Designing an antibody against an acidic face of a helix-turn-helix protein

This site mixes two kinds of chemistry. Acidic side chains lie among exposed methionines and isoleucines, with a couple of arginines nearby, so a binder has to cover nonpolar surface without stranding charges away from water. The target is a sigma factor-like helix-turn-helix DNA-binding protein from Mycoplasmatota, possibly a single domain of it. Nothing here has been assayed: the structures and all effects on binding are a model's predictions.

Target sequence: MEIEKRTRFLELWDKYRHFLTVKQQEIFQMYLIEDMSYGEIGEILNTTRNNAYESVKSSMNKLEEIDKKMKG

Starting antibody Fv: VH: EVQLVQSGAEVKKPGASVKVSCKASGYSSEFALIHWVRQAPGQGLEWIGYIMPVLGITTYARKFQGRVTMTADTSTSTVYMELSSLRSEDTAVYYCARRGHGRSRAFAYWGQGTLVTVSS VL: DVQVTQSPSSLSASVGDRVTITCRSSQSLLDDEGKNRLSWYLHKPGKAPQLLIYEASNLESGVPDRFSGSGSGTDFTLTISSLQPEDFATYYCQQNYTLQGTFGQGTKVEIK

The two are predicted to dock like this:
């Protein structure tokens, strides 16, 4: 993840992470904070790389959608 | 800054157990995945396992399965490694370690080490 | 399981020498992000291991630039361009392709 993009999602995470499910928060934390690959997340959570990818993508889209609505 | 501070040296008899602590501080320390590594005299570095403190998920090297247990107290950002049924070959310095930031995956932060001596 | 093997097990060298240590992995360490997941450490008795190189070739902050790493896939090299008195130590490679961060057996660099 690019430095600018990571900084943006850290801000969105701080503000809006409560709108994500508990599982989404787990996966996104591993990806964003611990900088784990999707394969590593799959290894830890006993799931597929693709499932981790889709969860991260869904979480990013959700956080951006919420931010857009909050700014009007 | 990230810091890992371990409990002090221990002397144990064969057959006993030892529990070493590793207190993490700094960025994201309550979430940090903590690895344990040891070095016996005249030997190389040996990975023991890891714990993810929040989820309580552990993975142990095959050599240590059945004798090692890792636990966490997230309220104090402290993890523990317990090794049971100690033998003389378990005499070693035990380190906790964590990954650096970014996508490096390398162990950038290490505890100071805990000498465990197993002697009859 | 991913295994890594170092060569040589030990070597004798003088200050100023160029030192080369190799690490071979049982499988490719090139991951799906295009990174070679291999790290190098320095270890002296009584001190914690010190990270030198990550992702095969990236120098860790604060590490002197006489240390360099190269290689890809299964074959990796640590080079010390001009050995200094403080560089007499044991060096380890480690695979970071999996969370079971496996270490090589080590290479002891001794003064000749």
């Amino acid at each position: 993840m690019e430095i600018e993009k990571r900084t943006r999602f850290l801000e969105l995470w701080d503000k809006y992470r409560h709108f994500l499910t508990v599982k989404q928060q787990e996966i996104f934390q591993m990806y964003l904070i611990e900088d784990m690959s999707y394969g590593e997340i799959g290894e830890i959570l006993n799931t597929t790389r693709n499932n981790a990818y889709e969860s991260v993508k869904s979480s990013m889209n959700k956080l951006e959608e919420i931010d857009k609505k909050m700014k009007g | 800054e990230v810091q890992l501070v371990q409990s002090g040296a221990e002397v144990k008899k064969p057959g006993a157990s030892v529990k070493v602590s590793c207190k993490a501080s700094g960025y994201s320390s309550e979430f940090a995945l903590i690895h344990w590594v040891r070095q016996a005299p005249g030997q190389g570095l040996e990975w023991i396992g890891y714990i993810m403190p929040v989820l309580g998920i552990t993975t142990y090297a095959r050599k240590f399965q059945g004798r090692v247990t890792m636990t966490a107290d997230t309220s104090t950002s402290t993890v523990y490694m317990e090794l049971s049924s100690l033998r003389s070959e378990d005499t070693a310095v035990y380190y906790c370690a964590r990954r650096g930031h970014g996508r490096s995956r390398a162990f950038a932060y290490w505890g100071q080490g805990t000498l465990v001596t197993v002697s009859s | 399981d991913v295994q890594v093997t170092q060569s040589p097990s030990s070597l004798s060298a003088s200050v100023g020498d160029r030192v080369t240590i190799t690490c071979r992995s049982s499988q490719s360490l090139l991951d799906d992000e295009g990174k070679n997941r291999l790290s190098w450490y320095l270890h002296k008795p009584g001190k914690a291991p010190q990270l030198l190189i990550y992702e095969a070739s990236n120098l860790e902050s604060g590490v002197p630039d006489r240390f360099s790493g190269s290689g890809s896939g299964t074959d990796f090299t640590l080079t010390i361009s001009s050995l200094q008195p403080e560089d007499f130590a044991t060096y380890y490679c480690q695979q970071n392709y999996t969370l079971q961060g496996t270490f090589g057996q080590g290479t002891k660099v001794e003064i000749k």

Numbering is sequential along each chain, and antibody residues carry a VH or VL prefix. At the start, VH L33, M52 and I57 and VL L99 cover a nonpolar patch formed by target M30, M36 and I44. VH R99 and R105 form salt bridges with target E40, and VL D32 pairs with target R49. Each trial is compared with the parent sequence, meaning the best design so far.

Trial 1 combines VH G102N, R103N and R105H and is predicted to be deleterious. In the parent, VH R103 rests against target D35 while VH R105 pairs with target E40. Removing two arginines beside these acids is a plausible cost, but the variant cannot be placed reliably, so its contacts are unknown.

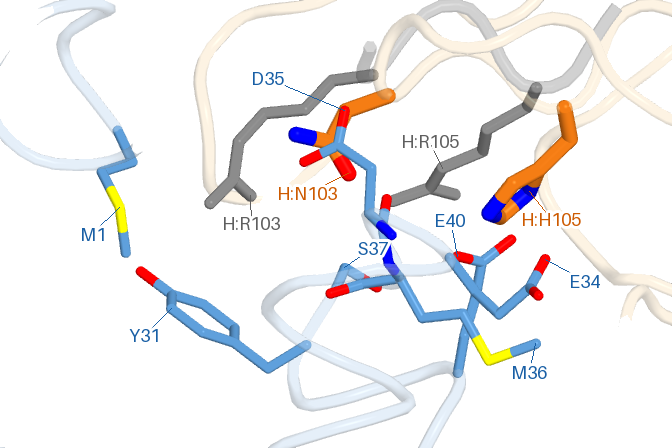
VH R105H and R103N overlaid on the parent's pose near target D35, M36, S37 and E40, with old side chains gray, new ones orange and target residues blue. Dashes in these pictures mark polar contacts in a single prediction; the text follows the consensus of the predictions, so the two can differ.

Trial 2, VL Q100R, is predicted to be beneficial and joins the parent sequence. The glutamine has no stable contact, whereas the arginine grazes target E43. The pose shifts, bringing VH F31 against target I33 and VH R103 against target M36 and S37. The gain may come from that repositioning or from added positive charge near an acidic surface.

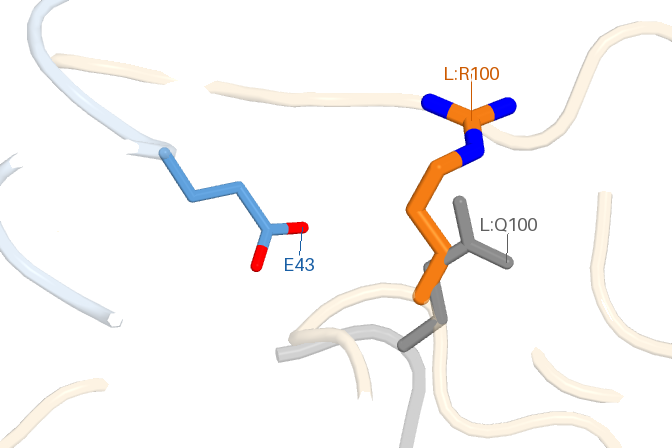
VL Q100R with target E43.

Trial 3 makes VH F31Y, H101F and S104G, a set predicted to be strongly beneficial. In a shifted pose, the ring at VH 31 moves from target I33 and E34 to target E26, Q29 and M30. VH F101 lies against target R6, where the histidine had no lasting partner, and VH S29 gains a hydrogen bond to target E34. VH 104 has no stable contact before or after. Tyrosine suits a partly polar patch, and aromatic rings pack well against arginine, but the credit cannot be divided here. All three mutations carry forward.

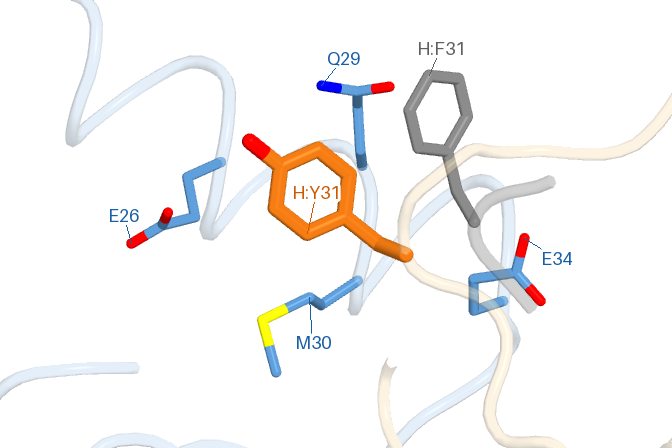
VH F31Y with target E26, Q29, M30 and E34, the old binder overlaid on the new pose.

In trial 4, VH F101H and G104N with VL N58S are predicted to be strongly deleterious. The histidine gives up the contact with target R6, the pose moves, and VH S29 lets go of target E34. The other two positions have no stable contact in either form, which points toward VH 101, although replacing a glycine could also strain the loop.

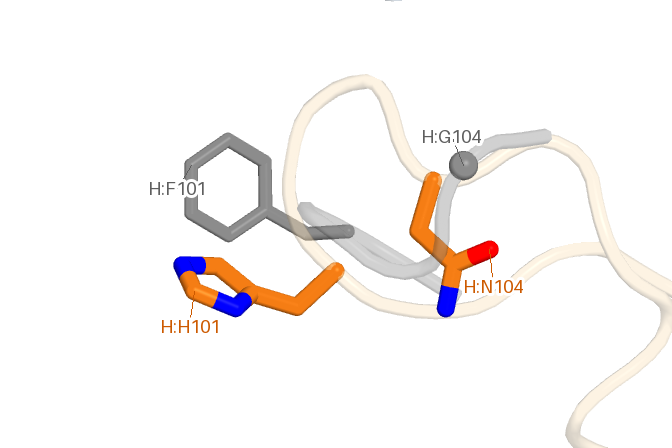
VH F101H and G104N, the old binder overlaid on the new pose, with no target residue near enough to draw.

Trial 5 brings together VH R103D, VH R105N and VL L99V, and the prediction is strongly deleterious. VH R105 had reached the backbone of target D35, lain against target S37 and paired with target E40; asparagine offers only a hydrogen bond to that glutamate. VH 103 loses its light contact with target D35, while VL V99 still touches target E40 and I44. The swing toward negative charge is the likeliest cause.

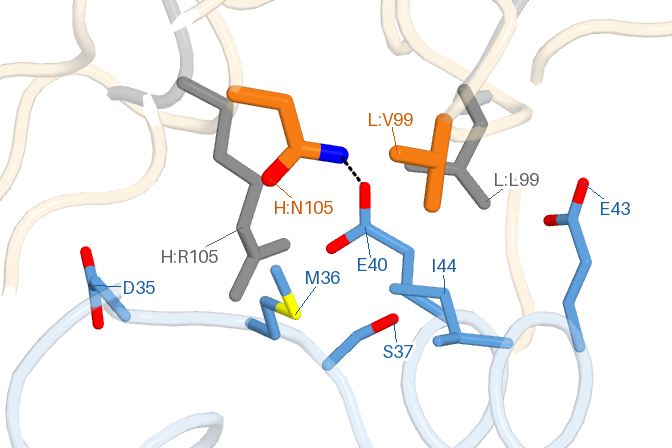
VL L99V and VH R105N with target D35, S37, E40, E43 and I44.

Trial 6, VH A32S, F101H and G104I, is predicted to be strongly deleterious. The serine brushes target E34 just as alanine does, and the isoleucine finds no partner. Histidine again loses target R6. This echoes trial 4, but both trials also replace VH G104, so the ring and the glycine remain confounded.

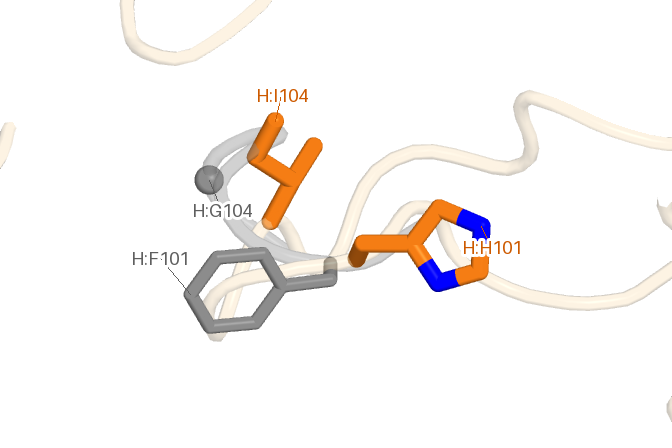
VH F101H and G104I, the old binder superimposed on the new pose, with no target residue in drawing range.

For trial 7, VH I57L with VL Y97L and T98I, the predicted effect is strongly deleterious. VH L57 keeps the contact with target I44, and both new VL residues only skim target E40. These local contacts do not explain so large a drop. Farther away, VH S29 loses target E34 and VH Y31 loses target E26, suggesting an indirect disturbance.

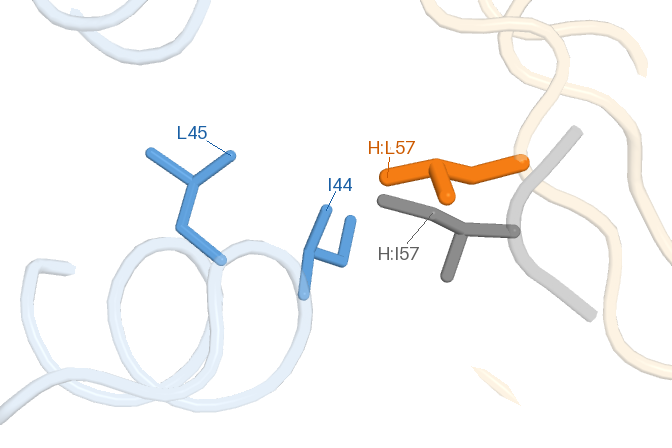
VH I57L with target I44 and L45.

Trial 8 makes VH R105N alone and is predicted to be strongly deleterious. The salt bridge to target E40, the hydrogen bond to the target D35 backbone and the packing against target S37 give way to a marginal touch on the glutamate. Asparagine apparently lacks the reach and charge for this job. This mutation could account for much of trial 5.

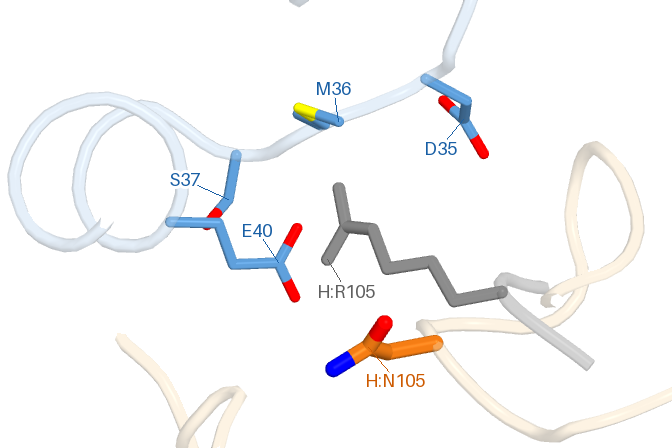
VH R105N with target D35, M36, S37 and E40.

Trial 9 pairs VH Y31L with F101V and is predicted to be strongly deleterious. Where tyrosine covered target E26, Q29 and M30, leucine only grazes target Q29 and E34. Valine still meets target R6, though with a smaller surface to offer. The contacts implicate VH 31 more, but two rings are removed at once.

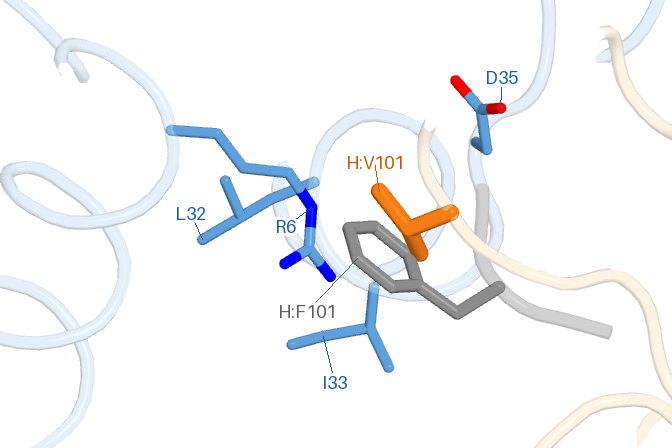
VH F101V with target R6, L32, I33 and D35.

VH Y31F and A32S, in trial 10, are predicted to be deleterious. Phenylalanine retains target Q29 but loses target E26 and M30. VH S32 gains a backbone hydrogen bond to target E34, while VH S29 loses its hold there. The tyrosine hydroxyl may help seat the ring, though the serine could share the blame.

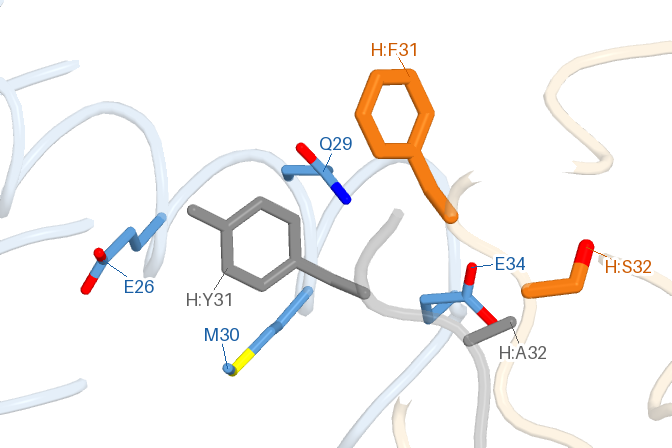
VH Y31F and A32S with target E26, Q29, M30 and E34.

Trial 11 makes VH V54A and R98K, which together are predicted to be beneficial. Lysine preserves the arginine's salt bridge to target E34, and VH 54 has no stable contact either way. Elsewhere, VH Y31 gains a hydrogen bond to target E26 and VH A32 settles against target E34, while VH R105 loses its bond to the target D35 backbone. Smaller side chains may let the neighboring loop fit more closely. Neither mutation is tested alone, and both enter the parent sequence.

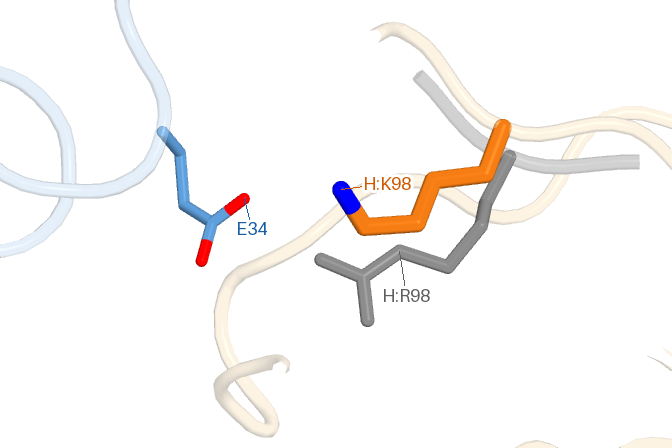
VH R98K with target E34.

In trial 12, VL D32E and L99N are predicted to be deleterious. The glutamate maintains the salt bridge to target R49. The asparagine hydrogen-bonds to target E43 but no longer covers target I44, and VH K98 loses target E34. An exposed hydrogen bond is probably poor payment for lost hydrophobic packing.

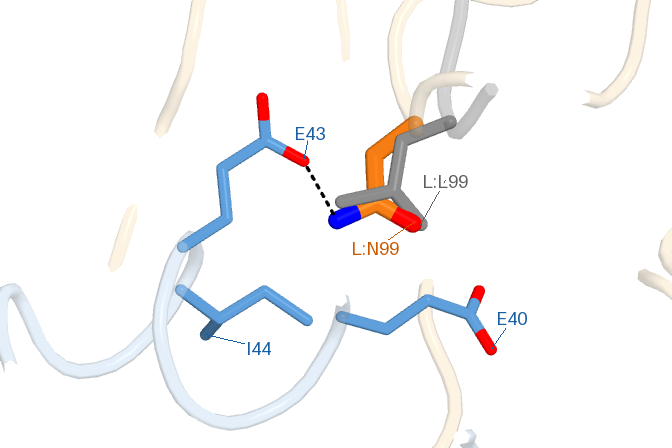
VL L99N with target E40, E43 and I44.

Trial 13, the single mutation VH F101E, is predicted to be deleterious. Glutamate stays against target R6 and even adds a salt bridge, but gives up the ring's contact with target D35. VH G102 loses its backbone hydrogen bond to that aspartate, and VH K98 parts from target E34. A neutral ring seems to suit a spot between opposite charges better than an acid that attracts one and repels the other.

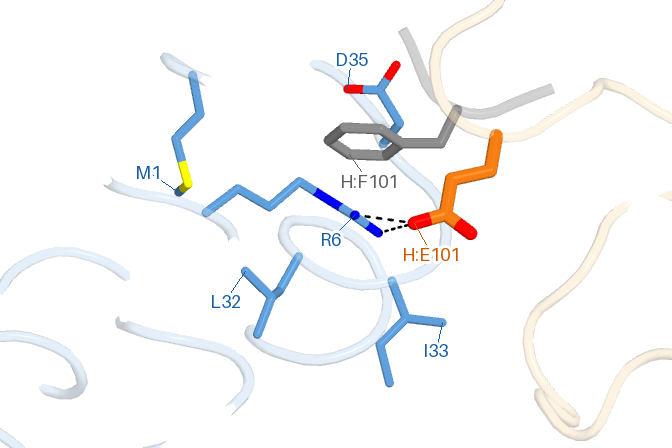
VH F101E with target M1, R6, L32, I33 and D35.

Trial 14 introduces VH Y31N, with a deleterious predicted effect. The hydrogen bond to target E26 and the packing across target E26, Q29 and M30 disappear, leaving a faint contact with target E34. VH L33 also comes off target M36 and I44. Together with the leucine and phenylalanine variants, this suggests that the position uses both the ring and its hydroxyl.

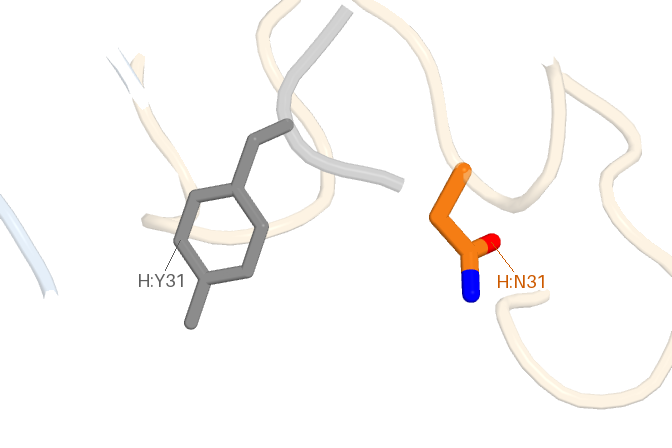
VH Y31N, the old binder overlaid on the new pose, with no target residue close enough to show.

Trial 15 combines VH Y27V, VH K98E and VL L99R and is predicted to be strongly deleterious. VH 27 has no stable contact before or after. VL R99 keeps target I44 and adds salt bridges to target E40 and E43, but VH E98 loses the bridge to target E34, and VH Y31 loses its hydrogen bond to target E26. The charge reversal is the leading suspect, so the new arginine cannot be judged separately.

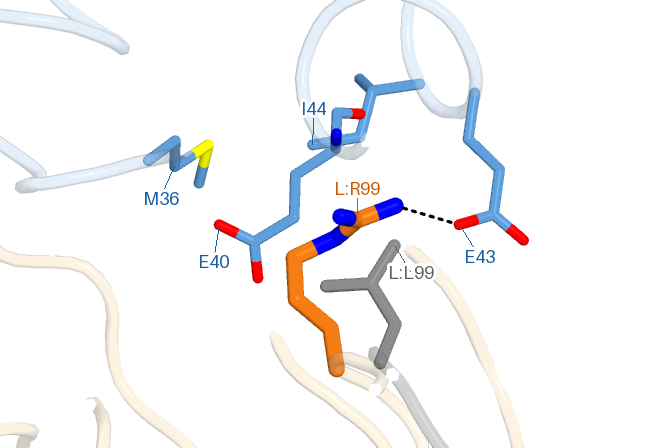
VL L99R with target M36, E40, E43 and I44.

The best design overall comes from trial 11 and carries VH F31Y, V54A, R98K, H101F and S104G plus VL Q100R. Relative to the start, this set is predicted to be strongly beneficial, and the interface is modelled with confidence.

Final sequence: VH: EVQLVQSGAEVKKPGASVKVSCKASGYSSEYALIHWVRQAPGQGLEWIGYIMPALGITTYARKFQGRVTMTADTSTSTVYMELSSLRSEDTAVYYCAKRGFGRGRAFAYWGQGTLVTVSS VL: DVQVTQSPSSLSASVGDRVTITCRSSQSLLDDEGKNRLSWYLHKPGKAPQLLIYEASNLESGVPDRFSGSGSGTDFTLTISSLQPEDFATYYCQQNYTLRGTFGQGTKVEIK

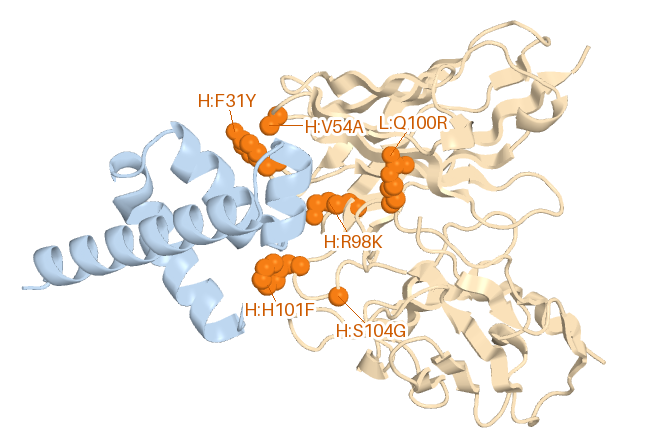
The final complex, with the target pale blue, the binder pale orange and side chains that differ from the start as orange spheres.

The predictions favor long positive side chains facing the target's acids: VH R105 and R99 at target E40, VH K98 at target E34 and VL R100 near target E43. Of these, VH R105 and VL R100 have support from single mutations. They also favor tyrosine at VH 31, across target E26, Q29 and M30, and phenylalanine at VH 101, between target R6 and D35, possibly helped by glycine at VH 104. Hydrophobic residues at VH 33, 52 and 57 and VL 99 cover target M30, M36 and I44, while an acid at VL 32 meets target R49.

They disfavor stripping positive charge from the VH residues that pair with target acids, shrinking either favored ring, and trading packing for an isolated polar bond. Even a new salt bridge can accompany weaker predicted binding when the surrounding contacts are lost.